Designing a minibinder against a plasmid stabilization system protein

The target, a plasmid stabilization system protein from Verrucomicrobiota: MKRPAIFHPEAEEEFLAAVAYYAERSPSAAERFDAEIRRLVAQIETMPRRHGPWRHGTRRARARRFPFIVIFVERPTALRIMAVAHIKQHPDYWQERLA

The starting binder, 94 residues long: KTKRERYVERLRKLLKNLFRVVKKFVPDDKEVIDAVQEAMDIVDDNPDAFNDELLAQFQKLTDAFNPVADKGDKDATKVINLMIDRIQRIMEQQ

In silico complex, binder last:
Amino acid sequence: MKRPAIFHPEAEEEFLAAVAYYAERSPSAAERFDAEIRRLVAQIETMPRRHGPWRHGTRRARARRFPFIVIFVERPTALRIMAVAHIKQHPDYWQERLA
Amino acid sequence: KTKRERYVERLRKLLKNLFRVVKKFVPDDKEVIDAVQEAMDIVDDNPDAFNDELLAQFQKLTDAFNPVADKGDKDATKVINLMIDRIQRIMEQQ
Repeated sequence: MKRPAIFHPEAEEEFLAAVAYYAERSPSAAERFDAEIRRLVAQIETMPRRHGPWRHGTRRARARRFPFIVIFVERPTALRIMAVAHIKQHPDYWQERLA
Repeated sequence: KTKRERYVERLRKLLKNLFRVVKKFVPDDKEVIDAVQEAMDIVDDNPDAFNDELLAQFQKLTDAFNPVADKGDKDATKVINLMIDRIQRIMEQQ
């Protein structure tokens, strides 16, 4: 059965903060960012293992044209979205969300 | 910080972000601006027990924004709607 992607609350906050950041500069950029993250989440739900390994047993999906990655972990009942991370952030800042 | 305190802090940030976007792109609609301001006030006034009141306020915000959405910048409208919907979803998960 297809497992849903479920956002960690802090990952969802990061996503919306990035949407707001782009919206203040260009509403069309914010829409494209949202669409790209939604596209990645759909790919994670359908083909999670096409995305390369990352830290602490997670995988990363790279956004096209935006400096963001989506960090996720595969669980028996869900794909847990642990972060929507800007590439300049410390690579481990989100790791406590795995607990 | 407790889980409740982190949730409240996160929600304040999201509401402030929504407020800035609304003021930038819907600056002349007092009803919409006031509805977002009231949402922020609800969280600040009763941080331990605001969820039901805030959800009701988000319904008022949605109702106020719908007629403006048909007349405004379509990209800005889409972004404001997605922010409203996702914040509402976060509240419903608590």

The site is a mostly helical surface. Target Phe15, Leu16, Val19, Ala20, Ala23 and Pro27 form a nonpolar strip, bordered by the acidic Glu12, Glu13, Glu24, Glu31 and Asp34. The binder lays its helices 1 and 4 along this strip.

Nothing here is measured in a lab: structures and outcomes alike are computed. Each design mutates the binder and is compared with the parent sequence, meaning the best one so far.

Q: True or false: the Phe25Tyr design is predicted to bind less tightly than the parent sequence.

A: False; it is predicted to bind more tightly. In binder helix 1, Phe25 rests against target Ala23 and Pro27. Tyrosine keeps both contacts and adds a hydrogen bond to the backbone of target Ala23. That bond probably explains the gain, which comes although binder Lys78 loses its salt bridge to target Glu31. The mutation is carried forward.

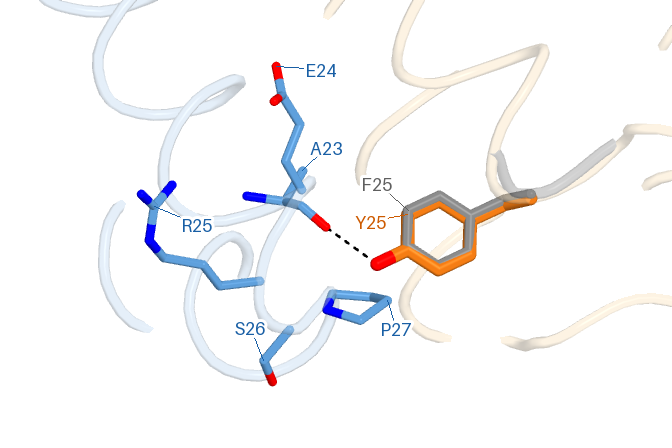
Phe25Tyr beside target Ala23, Glu24 and Pro27, with the old side chain in gray, the new one in orange and target residues in blue. Only one of the repeated predictions is pictured each time, with dashes for its possible hydrogen bonds; a bond that most other predictions lack is treated as absent in the text.

Q: Where does a design with Val21Tyr, Leu82Gln and Arg86Asn stand relative to the parent sequence?

A: Far behind in predicted binding. In the parent sequence, Val21 of helix 1 meets target Ala20 and Ala23. On helix 4, Leu82 covers target Val19 and Asp34, while Arg86 pairs with target Glu12 and lies against target Phe15 and Leu16. The mutant cannot be placed reliably, so crowding, poorer nonpolar packing and a missing salt bridge are only possible causes.

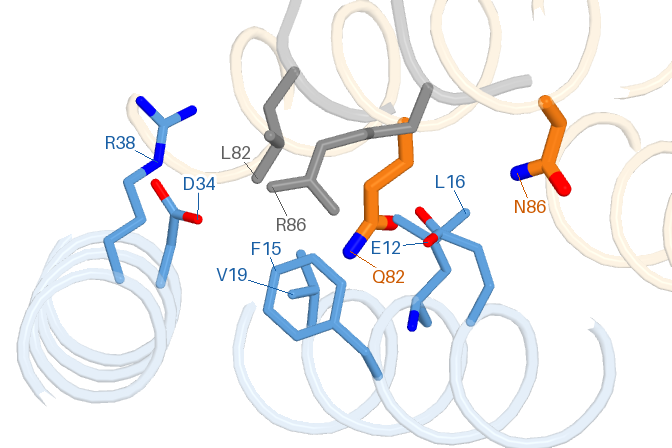
Arg86Asn and Leu82Gln laid onto the parent sequence's pose, near target Glu12, Phe15, Leu16, Val19 and Asp34.

Q: Does Asp73Glu leave predicted binding increased, decreased or unchanged?

A: Decreased. Asp73, in a binder loop, only grazes target Pro27, and the longer glutamate finds no lasting contact. Binder Leu82 also loses touch with target Val19, though the contacts do not show why a loop change has that effect.

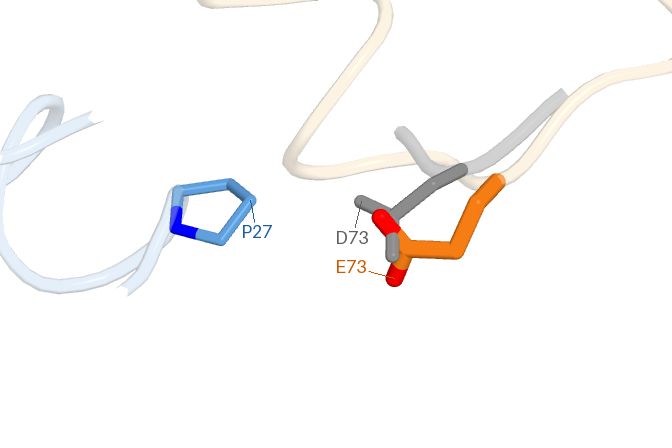
Asp73Glu near target Pro27.

Q: What's the verdict on Arg20Glu, Leu82Gly and Met83Gln?

A: Very unfavourable, with much weaker predicted binding. Binder Arg20 in helix 1 forms a salt bridge with target Glu24, which a glutamate would be expected to repel. On helix 4, glycine removes the side chain covering target Val19, and glutamine puts a polar group where methionine meets target Ala20. No dependable pose emerges, and the three effects cannot be separated.

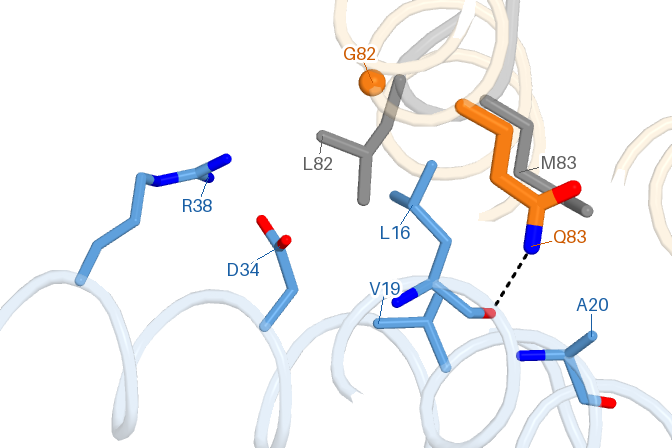
Met83Gln and Leu82Gly with target Leu16, Val19, Ala20 and Asp34.

Q: True or false: Lys24Ala, Lys78Ile and Ile87Ser together weaken predicted binding.

A: True, and by a wide margin. Binder Lys24 in helix 1 lies against target Glu24 and hydrogen bonds to its backbone. On helix 4, Lys78 just brushes target Glu31, as Ile87 does target Leu16. Alanine's side chain cannot supply that hydrogen bond, and serine may weaken the binder's own packing, but the mutant's placement is too uncertain to confirm either idea.

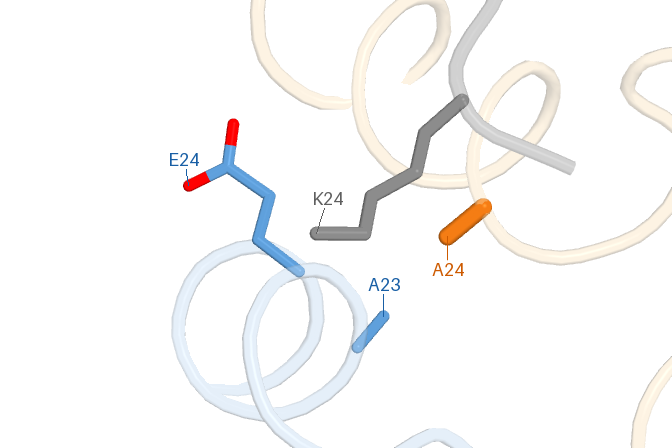
Lys24Ala next to target Ala23 and Glu24.

Q: Where does Leu14Trp stand against the parent sequence?

A: Far behind in modelled binding. Leu14 in binder helix 1 fits against target Glu13 and Leu16. Tryptophan keeps only the Leu16 contact, and binder Leu82 comes away from target Val19. The large ring probably keeps the two helices from seating closely.

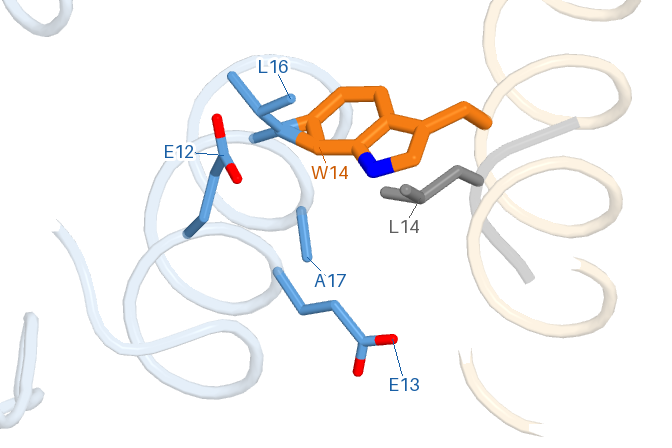
Leu14Trp among target Glu12, Glu13, Leu16 and Ala17.

Q: With Arg10Lys, is predicted binding increased, decreased or unchanged?

A: Greatly decreased. Arg10 in binder helix 1 spans target Pro9 and Glu13, whereas lysine touches only Glu13. Binder Lys78 regains its salt bridge to target Glu31, but binder Leu82 loses target Val19. Since the charge is conserved, the cost seems to lie in shape and packing.

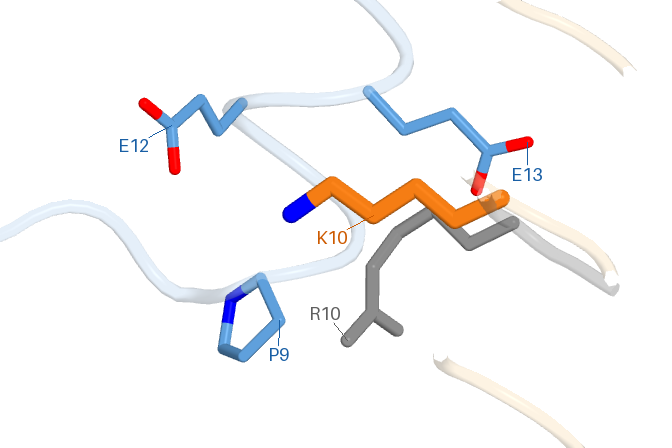
Arg10Lys near target Pro9, Glu12 and Glu13.

Q: What's the verdict on Arg20Leu, Tyr25Ala and Leu82Arg?

A: Unfavourable, with weaker predicted binding. Binder Arg82 gives up target Val19 and forms salt bridges with target Glu31 and Asp34, but also sits against the like-charged target Arg38. Binder Val79 shifts from target Pro27 to Glu31. On helix 1, Leu20 and Ala25 disengage, losing the salt bridge to target Glu24 and the hold on target Ala23 and Pro27. The new charge pairs apparently cannot repay these losses.

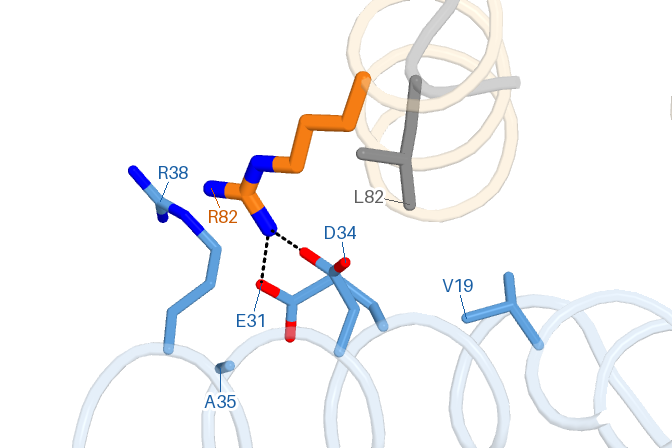
Leu82Arg with target Val19, Glu31, Asp34 and Arg38.

Q: True or false: a design with Lys13Phe, Asn17Ile and Arg20Asn is expected to bind less tightly than the parent sequence.

A: True; the predicted loss is large. All three lie in binder helix 1. Position 13 trades a faint touch on target Glu13 for contact with target Ala17, and Ile17 meets target Ala20 as asparagine does. Asn20 loses the salt bridge to target Glu24. New bridges, from binder Arg10 to target Glu13 and binder Arg86 to target Asp34, do not rescue the design. Losing Arg20 is a plausible cause, but it is not isolated.

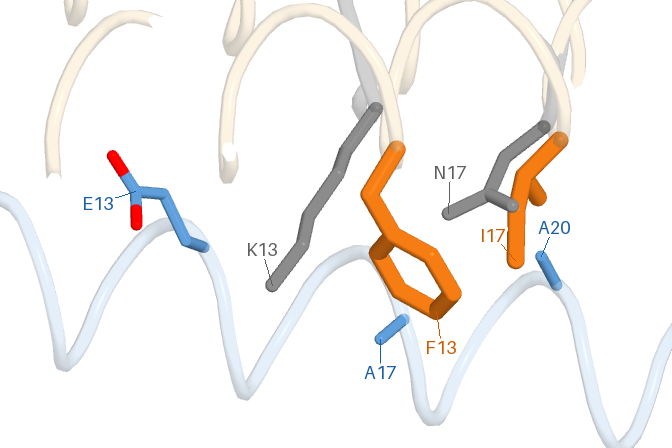
Asn17Ile and Lys13Phe facing target Glu13, Ala17 and Ala20.

Q: Where do Asn17Arg, Asp75Glu and Arg86Glu put the binder relative to the parent sequence?

A: Behind in predicted binding. The binder adopts a different pose, in which none of the new side chains holds a contact. Position 17 leaves target Ala20, position 75 on helix 4 leaves target Pro27 and Ser28, and position 86 leaves target Glu12, Phe15 and Leu16. Reversing the charge opposite target Glu12 may contribute to the move.

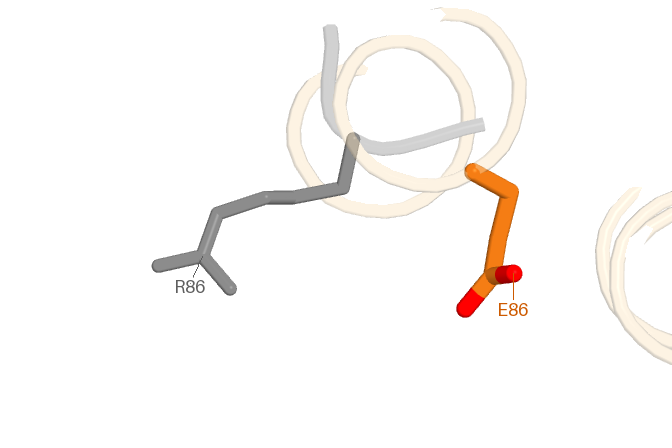
Arg86Glu, with the old binder laid onto the new pose and no target residue near enough to draw.

Q: Do Tyr7Phe, Ala39Ile and Leu82Met leave predicted binding increased, decreased or unchanged?

A: Increased. Binder positions 7 in helix 1 and 39 in helix 2 have no stable target contact before or after. Met82 keeps leucine's contacts with target Val19 and Asp34, and binder Met83 now reaches Val19 too. Binder Asp75 loses target Ser28, and binder Val79 loses target Pro27. Flexible, nonpolar methionine may help helix 4 settle, though the other mutations could act through the fold. All three are carried forward.

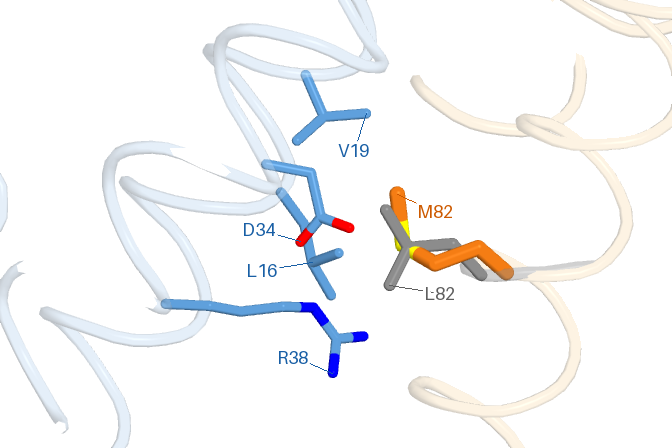
Leu82Met near target Leu16, Val19, Asp34 and Arg38.

Q: What's the verdict on Ile90Leu?

A: Unfavourable; modelled binding weakens. Both side chains, on binder helix 4, rest against target Glu12, and binder Asp75 even recovers target Ser28. The contacts do not explain the loss.

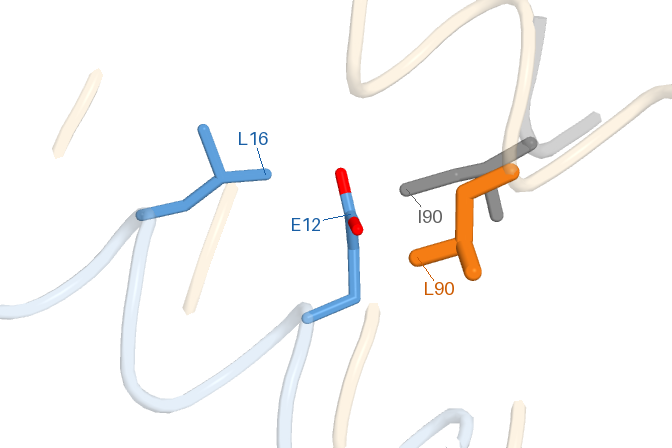
Ile90Leu beside target Glu12 and Leu16.

Q: True or false: Arg10Lys, Asp75Arg and Ile90Ser together lower predicted affinity.

A: True, and sharply. Binder Arg75 replaces a like-charge encounter with target Glu31 by a salt bridge, and binder Lys78 pairs with that glutamate too. Binder Tyr25 also gains packing against target Ala23. However, binder Lys10 holds target Pro9 without Glu13, and the small Ser90 no longer reaches target Glu12. Arg10Lys is a likely contributor, given its poor showing alone.

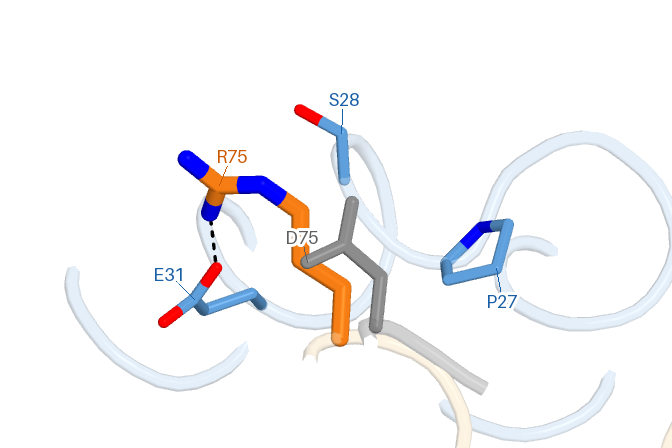
Asp75Arg with target Pro27, Ser28 and Glu31.

Q: Where does Lys78Arg stand relative to the parent sequence?

A: About level in predicted binding. On binder helix 4, lysine only skims target Glu31, while arginine lies against it and forms a salt bridge. A charge pair at the rim may earn little because water competes for both partners. The mutation is not kept.

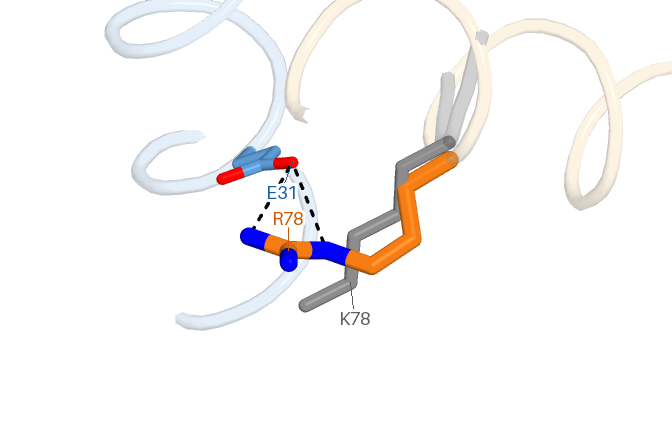
Lys78Arg facing target Glu31.

Q: With Arg10Thr, is predicted binding increased, decreased or unchanged?

A: Increased. Threonine keeps both target Pro9 and Glu13 with a much shorter side chain. Along binder helix 1, Leu14 gains target Glu12, while Asn17 gains a hydrogen bond to target Glu13 and contact with target Leu16. Binder Met83 loses target Ala20. The compact residue may let helix 1 sit closer, and positive charge appears unnecessary here. The mutation is carried forward.

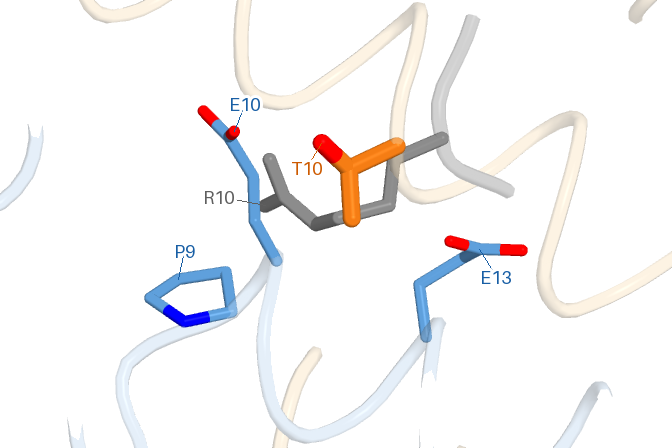
Arg10Thr near target Pro9, Glu10 and Glu13.

Q: What's the verdict on Leu14Ile, Asn17Ser and Asp70Gly?

A: Favourable: predicted binding improves. Binder Ile14 keeps target Glu12, Glu13 and Leu16. Binder Ser17 loses the hydrogen bond to target Glu13 and only grazes target Leu16, Ala17 and Ala20, while position 70 in binder helix 3 has no regular contact either way. On helix 4, Val79 regains target Pro27, but Arg86 loses its packing against target Glu12, as does Ile87 against target Leu16. These contacts do not clearly explain the gain or single out a mutation. All three are kept.

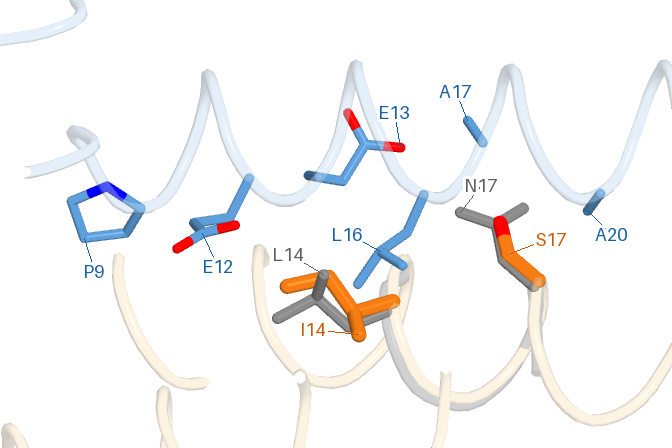
Leu14Ile and Asn17Ser with target Glu12, Glu13, Leu16, Ala17 and Ala20.

The best design overall carries Tyr7Phe, Arg10Thr, Leu14Ile, Asn17Ser, Phe25Tyr, Ala39Ile, Asp70Gly and Leu82Met. It is predicted to bind far better than the starting binder, with a confidently modelled interface.

Its sequence: KTKRERFVETLRKILKSLFRVVKKYVPDDKEVIDAVQEIMDIVDDNPDAFNDELLAQFQKLTDAFNPVAGKGDKDATKVINMMIDRIQRIMEQQ

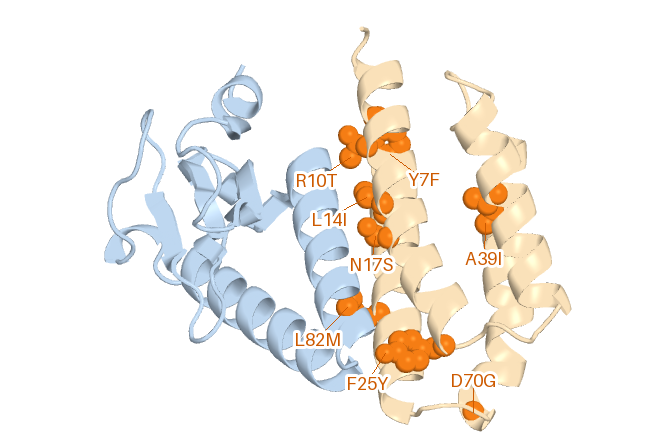
The whole final complex, with the target in pale blue, the binder in pale orange and side chains that differ from the start as orange spheres.

Q: What does this target want from a binder?

A: The predictions favour two helices fitted closely over the nonpolar strip. On binder helix 1, they favour threonine at 10 touching both target Pro9 and Glu13, leucine or isoleucine at 14 against target Leu16, and tyrosine at 25 bonding to the backbone of target Ala23. On helix 4, they favour nonpolar side chains at 82 and 83 over target Val19, both methionine in the best design, and isoleucine over leucine at 90.

The best design also retains binder Val21 against target Ala20 and Ala23, binder Arg20 and Lys24 at target Glu24, and binder Arg86 paired with target Glu12. Designs replacing these fare worse, though always with other mutations present.

The predictions argue against tryptophan at binder position 14, lysine at 10 and glutamate at 73, and against combinations that put glycine or a polar residue at 82. Extra salt bridges to target Glu31 bring no evident benefit, whereas losing binder position 82's contact with target Val19 repeatedly accompanies weaker predicted binding.